Antibody Fv variants against a DUF2949 domain-containing protein from Prochlorococcus

A lysine, set among leucines and isoleucines on a helix, marked the site that this antibody Fv faced on its target, a DUF2949 domain-containing protein from Prochlorococcus. All structures and binding effects reported here came from computation rather than measurement.

Target sequence: MINTINSINPPSTELCNFIIDNLGISQGALELGIKRSCLENSPLPIVMWSYGLITLSQLKIILLWLKNN

Starting Fv: VH: EVQLVQSGAEVKKPGASVKVSCKASGYTFTDYDIHWVRQAPGQGLEWIGGIFLLFDVTVYRRKFQGRVTMTADTSTSTVYMELSSLRSEDTAVYYCARELFLGGFDVWGQGTLVTVSS VL: DVQVTQSPSSLSASVGDRVTITCRSSQSFQEFFGINYLSWYLHKPGKAPQLLIYEASNRASGVPDRFSGSGSGTDFTLTISSLQPEDFATYYCMQIGVGSNTFGQGTKVEIK

Predicted starting complex, target first:
């Protein structure tokens, strides 16, 4: 299923933009997080936190944004 | 009145598990995070992990990953922390505490002494 | 893990003294939206800890104005402008770090 492969946990463009625009995260850190999210089949914010790419405060900020959007 | 009321003291043997409850009242339970913090005799405060109830997300300090489980029952406004494979160094007073988003731990439970001895 | 170190580890003081406690992390990582997510707690034996300061400088509800917090980056300070008898306790900072919330080791404030 081509749609299943393309839909396996790609983070939304809106989420990626929010992370870059509002949290001071480098493009490289985001790209690493996306790669690990796909490899581990885990949500992007959780993976980024577990790999030390974001702090616990940044994780809560992202989670709040996701709940509201 | 906002309160966190914890279950009573426990005495356990090494290798056992303990489950501590923390019942919340006086506020909207699901709006707050619940954190667990312990203090071993003669030691400082140590964060164990927390449940971010608004987001249904649970985080554990890496040191405890694999030995700790935190759960919530929204129908009773109660959070549980279970720590398995207990060792003597797990002897401590265990606290639950609430936090609104990133506002610090403003209300704490009274503490639960867990003693691990042979 | 990020190291969070308080200074001093203990101190002796008299009622009326100005007391300063510092909290330092091994890495700077806290300043988002202009907010430093660091908190200060007071802890007495046999009682639950009490929140004094959140977001580095905001007093929690009911905390007397003799308590103040300041700092940014890696260095934060709790100041008690005129020490009172009820202020003899152990003080902890907590800093949000990579992977966990991290408490400092504590500063015990004792009567001289």
């Amino acid at each position: 299923m081509i749609n299943t492969i393309n839909s396996i946990n790609p983070p939304s463009t809106e989420l990626c933009n929010f992370i870059i625009d509002n949290l001071g995260i480098s493009q490289g850190a985001l790209e690493l997080g996306i790669k690990r999210s796909c490899l581990e089949n885990s949500p992007l914010p959780i993976v980024m936190w577990s790999y030390g790419l974001i702090t616990l405060s940044q994780l809560k900020i992202i989670l709040l944004w996701l709940k509201n959007n | 009145e906002v309160q966190l009321v914890q279950s009573g003291a426990e005495v356990k043997k090494p290798g056992a598990s303990v489950k501590v409850s923390c019942k919340a009242s006086g506020y909207t339970f699901t709006d707050y995070d619940i954190h667990w913090v312990r203090q071993a005799p003669g030691q400082g405060l140590e964060w164990i992990g927390g449940i971010f109830l608004l987001f249904d997300v649970t985080v554990y300090r890496r040191k405890f990953q694999g030995r700790v489980t935190m759960t919530a029952d929204t129908s009773t406004s109660t959070v549980y922390m279970e720590l398995s494979s207990l060792r003597s160094e797990d002897t401590a007073v265990y606290y639950c505490a609430r936090e609104l988003f990133l506002g610090g731990f403003d209300v704490w439970g009274q503490g639960t002494l867990v003693t691990v001895s042979s | 893990d990020v190291q969070v170190t308080q200074s001093p580890s203990s101190l002796s003081a008299s009622v009326g003294d100005r007391v300063t406690i510092t909290c330092r992390s091994s890495q700077s990582f806290q300043e988002f939206f202009g907010i430093n997510y660091l908190s200060w707690y007071l802890h007495k034996p046999g009682k639950a800890p009490q929140l004094l300061i959140y977001e580095a400088s905001n007093r929690a509800s009911g905390v007397p104005d003799r308590f103040s917090g300041s700092g940014s980056g890696t260095d934060f300070t709790l100041t008690i402008s005129s020490l009172q008898p009820e202020d003899f306790a152990t003080y902890y900072c907590m800093q949000i770090g990579v992977g966990s919330n991290t408490f400092g080791q504590g500063t015990k404030v004792e009567i001289k």

Residues were numbered sequentially along each chain, not by an antibody scheme, and binder residues are labelled VH or VL. In the starting model, target Lys60 formed salt bridges with VH Asp33 and VH Glu99, while hydrophobic side chains from both chains covered the helix around it. Each change was made in the parent, meaning the best design up to that point.

In trial 1, the binder carrying VH F52N was predicted to bind far more weakly than the parent. VH Phe52, in CDR-H2, had rested against target Leu56 and Lys60, and the variant could not be placed reliably on the target. A small polar amide was probably a poor partner for the leucine and the aliphatic stem of the lysine. The change was dropped.

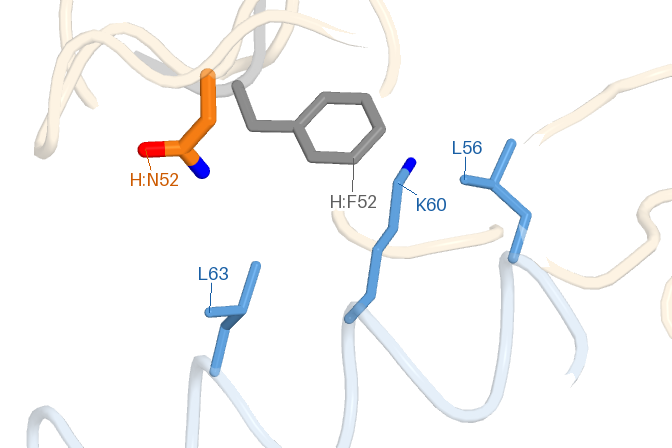
VH F52N overlaid on the parent's pose, with the old side chain in gray, the new one in orange, and target Leu56, Lys60 and Leu63 in blue. The close-ups each come from a single predicted structure, whose polar contacts are dashed; the text counts only contacts that most of the models share.

Swapping in VH L102S in trial 2 gave a much weaker predicted binder. The CDR-H3 leucine had lain against target Ser57 and Lys60, whereas serine yielded no dependable binding geometry. The loss of nonpolar cover beside the lysine was a plausible cause, and leucine was retained.

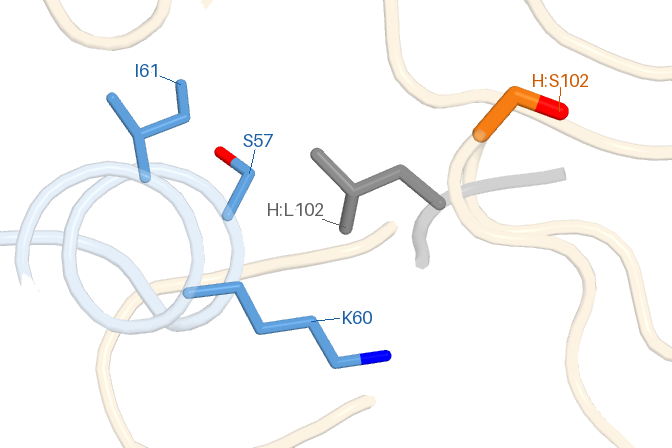
VH L102S overlaid on the parent's pose, with target Ser57, Lys60 and Ile61.

The VH H35Y variant of trial 3 was about equal to the parent in computed binding. The CDR-H1 histidine had only grazed target Lys60. Tyrosine hydrogen-bonded to that lysine and reached target Leu56, and VH Phe52 gained contact with target Leu59. These additions brought no clear benefit, for reasons the contacts did not reveal, and histidine stayed.

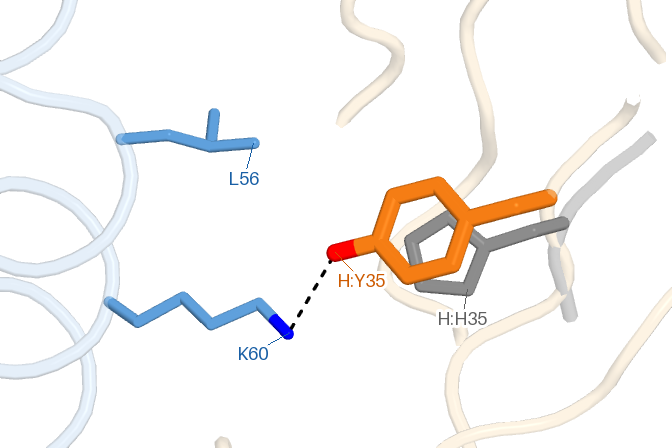
VH H35Y with target Leu56 and Lys60.

In trial 4, the binder carrying VL I96Y underperformed the parent in predicted binding. The CDR-L3 isoleucine had sat against target Leu56 and Ser57, and with tyrosine the placement of the Fv became uncertain. The larger ring may not have fitted a space suited to a compact aliphatic group. The parent was kept.

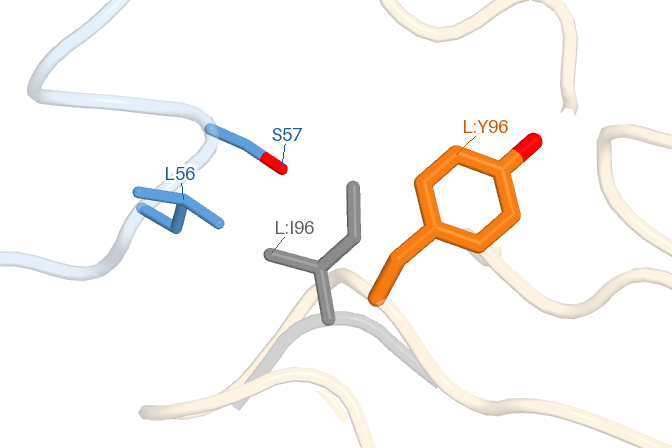
VL I96Y with target Leu56 and Ser57.

Introducing VH F55W in trial 5 left the binder far weaker in the calculations. VH Phe55, in CDR-H2, had contacted target Leu63, Leu64 and Lys67, but no trustworthy complex emerged with tryptophan. Since both residues are aromatic, the size or shape of the indole was the likely problem, and the change was discarded.

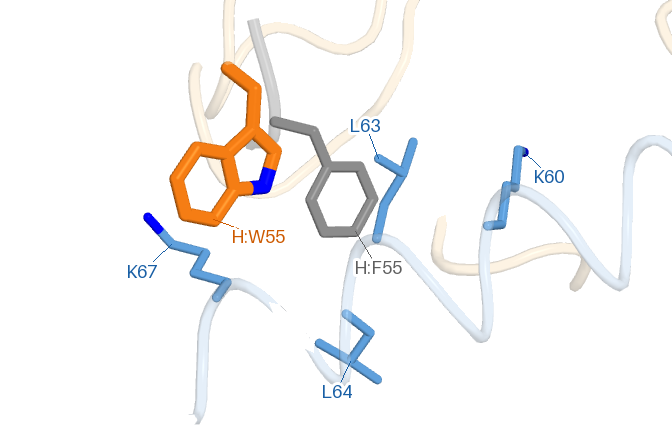
VH F55W overlaid on the parent's pose, with target Lys60, Leu63, Leu64 and Lys67.

The VL F32S variant of trial 6 was a stronger predicted binder than the parent. The CDR-L1 phenylalanine had leaned on target Gln58, while serine only brushed target Leu23, Gln58 and Ile61. Elsewhere, VL Val98 gained contact with target Thr55, and VH Phe52 lost contact with target Leu56. A small polar residue may have suited this partly polar edge of the site and let VL settle differently. This variant became the parent.

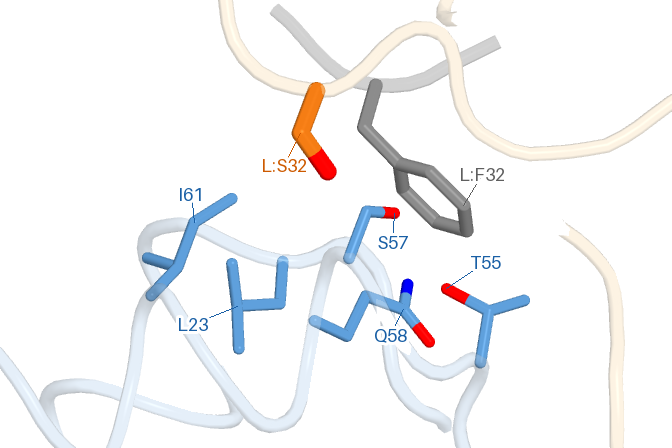
VL F32S with target Leu23, Thr55, Ser57, Gln58 and Ile61.

In trial 7, the binder carrying VL S100G outperformed the parent in predicted binding by a wide margin. Serine and glycine alike made only marginal contact with target Leu56, although VH Phe52 regained its packing against that leucine. Direct contacts at the changed position did not explain the gain. Glycine may have relieved crowding or allowed CDR-L3 a more favorable backbone conformation. The change was carried forward.

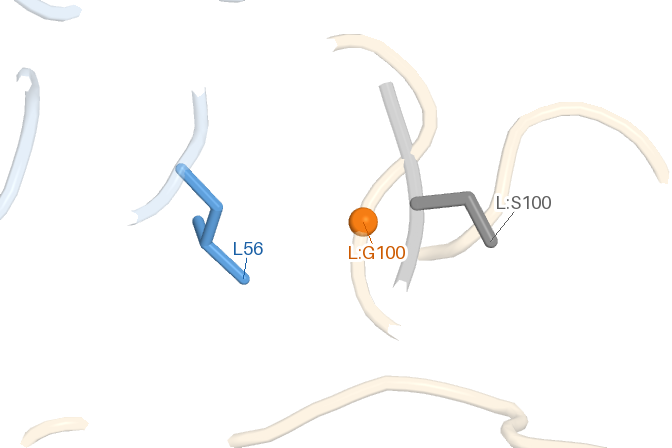
VL S100G with target Leu56.

Swapping in VH F52L in trial 8 produced a stronger binder in the model. Phenylalanine had contacted target Leu56 and Lys60. Leucine kept only the packing against the lysine, while VH Leu102 now reached target Ile61. Together with the asparagine result, this suggested that the position needed a hydrophobic side chain but not an aromatic ring. The change joined the earlier VL changes in the parent.

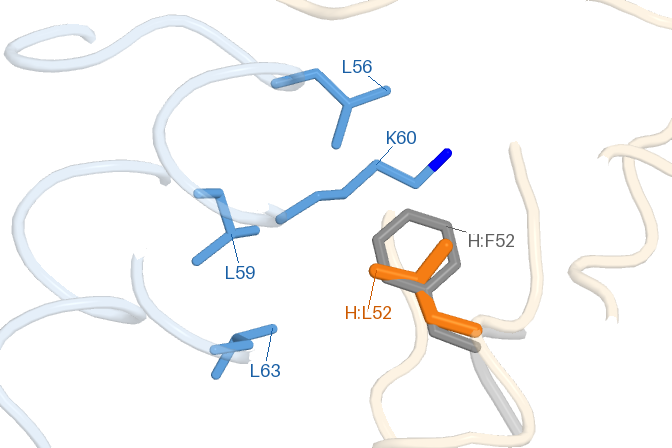
VH F52L with target Leu56, Leu59, Lys60 and Leu63.

The VL Y37N variant of trial 9 differed little from the parent in predicted binding. In CDR-L1, packing against target Ser57 gave way to a hydrogen bond with the same residue, and VH Leu102 lost its contacts with target Lys60 and Ile61. The polar gain and nonpolar losses may have cancelled out. Tyrosine was retained.

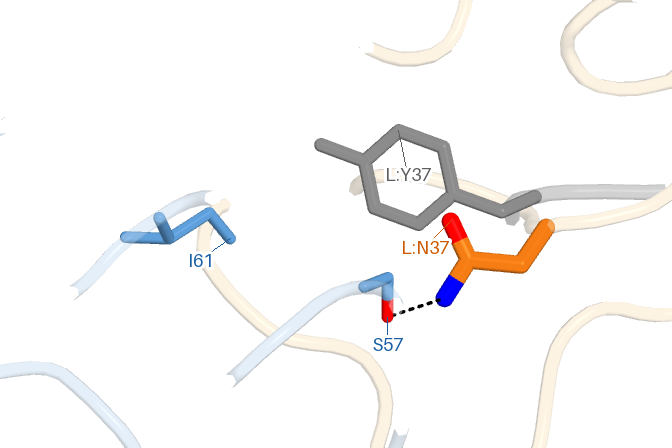
VL Y37N with target Ser57 and Ile61.

In trial 10, the binder carrying VL G99E roughly matched the parent in computed binding. This CDR-L3 position skimmed target Trp49 before and after the change. The added carboxylate apparently met neither a partner nor an obstacle, and it was not adopted.

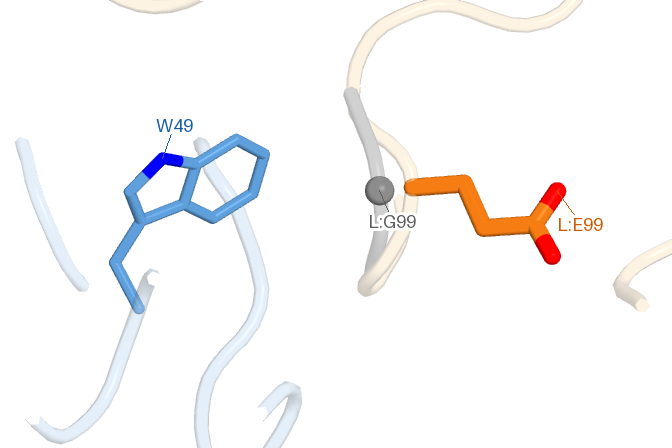
VL G99E with target Trp49.

With VH D33P swapped in for trial 11, predicted binding ended up far weaker. The CDR-H1 aspartate had formed a salt bridge with target Lys60, and the variant had no well-defined position on the target. Proline removed the charge and may also have distorted the loop, effects that this trial could not separate. Aspartate stayed.

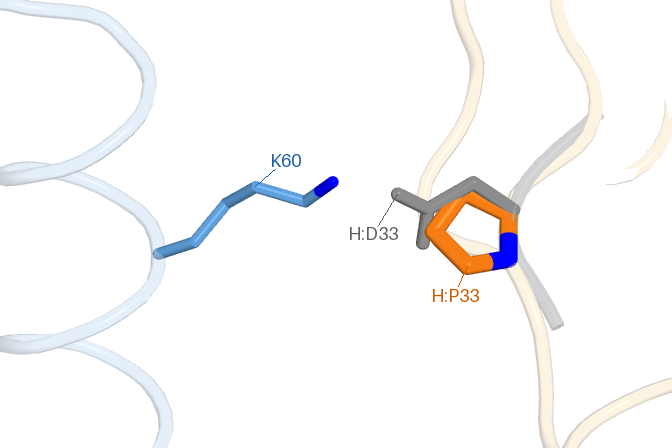
VH D33P overlaid on the parent's pose, with target Lys60.

The VH T58W variant of trial 12 was expected to bind about as well as the parent. Neither side chain at this CDR-H2 position made persistent contact with the target, which probably explained why the extra bulk was tolerated. The parent was unchanged.

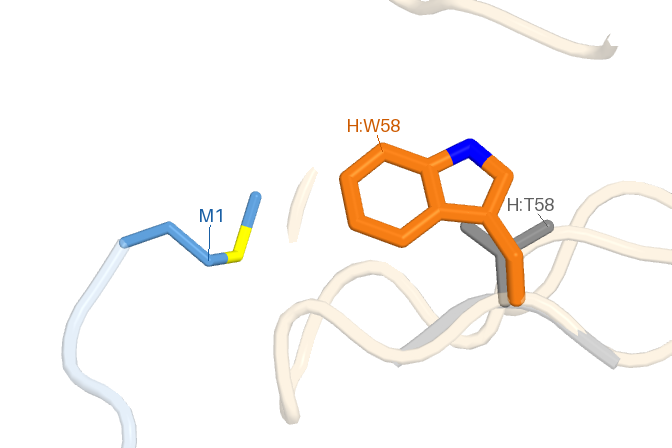
VH T58W with target Met1.

In trial 13, the binder carrying VH F101D fell far short of the parent in predicted binding. The CDR-H3 phenylalanine had packed against target Lys60, Ile61 and Leu64 and made a backbone hydrogen bond to the lysine. Aspartate scarcely reached Lys60, and the Fv shifted. VH Trp47 moved from target Leu56 to Trp49, VH Phe55 exchanged target Lys67 for Lys60, and VH Leu54 traded its packing against target Lys67 for a backbone hydrogen bond. Another acid near the lysine evidently could not replace the hydrophobic cover, and the change was rejected.

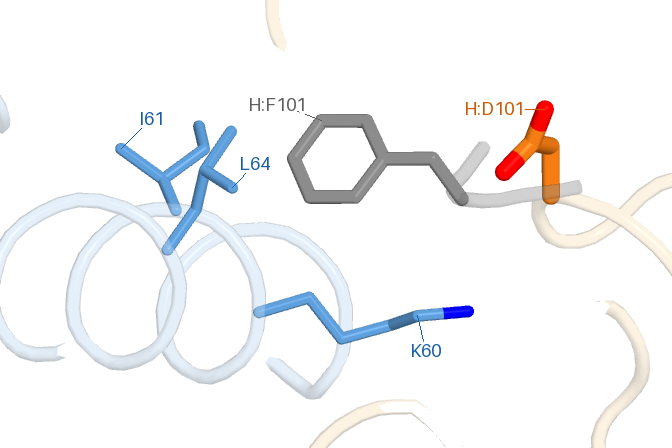
VH F101D with target Lys60, Ile61 and Leu64.

Swapping in VH T58V in trial 14 left modelled binding much like the parent's. Valine, like threonine and tryptophan, formed no lasting contact with the target, consistent with a position outside the interface. Threonine was kept.

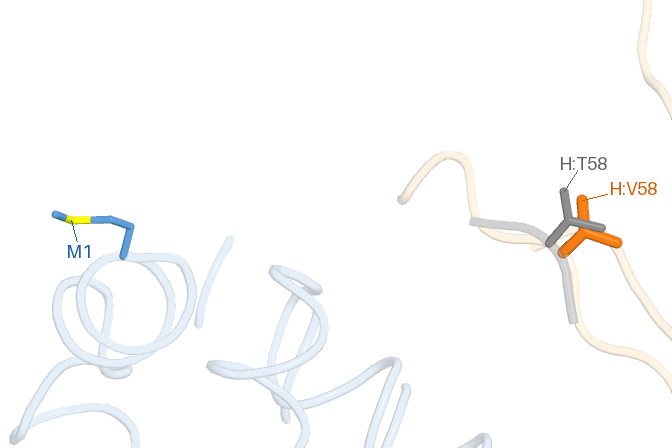
VH T58V with target Met1.

The VL E31N variant of trial 15 was essentially no different from the parent in predicted binding. The CDR-L1 glutamate had hydrogen-bonded to target Thr55, Ser57 and Gln58, while asparagine held no stable contact. Those bonds may have added little because water can satisfy the same polar groups. The change was not carried forward.

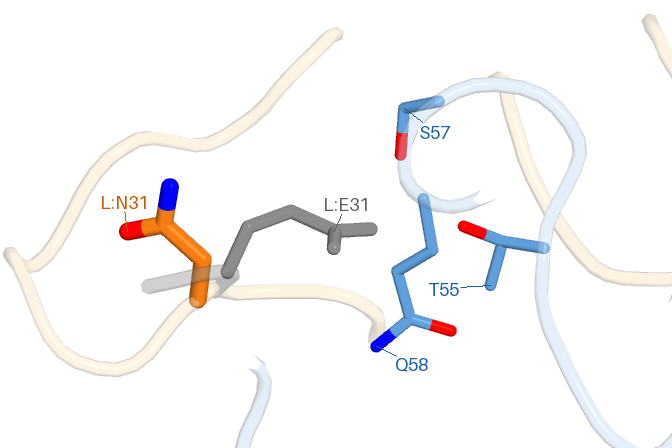
VL E31N with target Thr55, Ser57 and Gln58.

The best design overall was that of trial 8, which combined VL F32S, VL S100G and VH F52L. It was predicted to bind far better than the starting Fv, and its interface was modelled with confidence. In that model, VL Ser32 touched target Leu23 and hydrogen-bonded to the backbone of target Asn22 and Leu23.

Final Fv: VH: EVQLVQSGAEVKKPGASVKVSCKASGYTFTDYDIHWVRQAPGQGLEWIGGILLLFDVTVYRRKFQGRVTMTADTSTSTVYMELSSLRSEDTAVYYCARELFLGGFDVWGQGTLVTVSS VL: DVQVTQSPSSLSASVGDRVTITCRSSQSFQESFGINYLSWYLHKPGKAPQLLIYEASNRASGVPDRFSGSGSGTDFTLTISSLQPEDFATYYCMQIGVGGNTFGQGTKVEIK

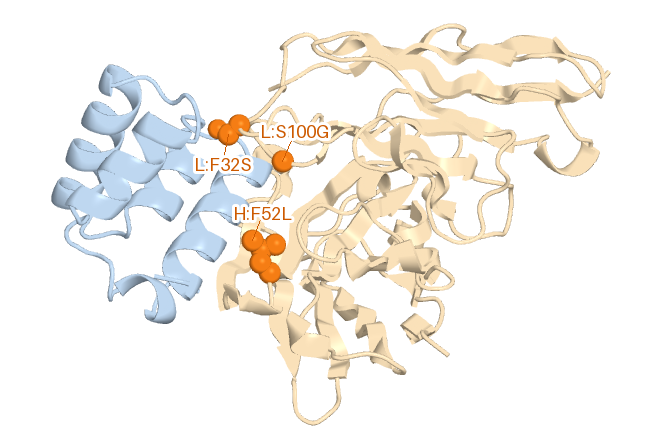
The final complex, with the target in pale blue, the binder in pale orange and the side chains that differ from the start as orange spheres.

Overall, the predictions favored a binder that paired the charge of target Lys60 with acids at VH 33 and VH 99, although the latter was never varied, and surrounded its stem with hydrophobic residues: VH Leu52, Phe101 and Leu102. On either side, they favored phenylalanine at VH 55 against target Leu63, Leu64 and Lys67, and isoleucine at VL 96 against target Leu56 and Ser57. Small residues did best at VL 32 and VL 100, while gaining or losing hydrogen bonds at VH 35, VL 31 and VL 37 made little difference. The changes to avoid were polar or charged replacements in the hydrophobic collar around the lysine, proline in place of VH Asp33, and larger rings at VH 55 or VL 96.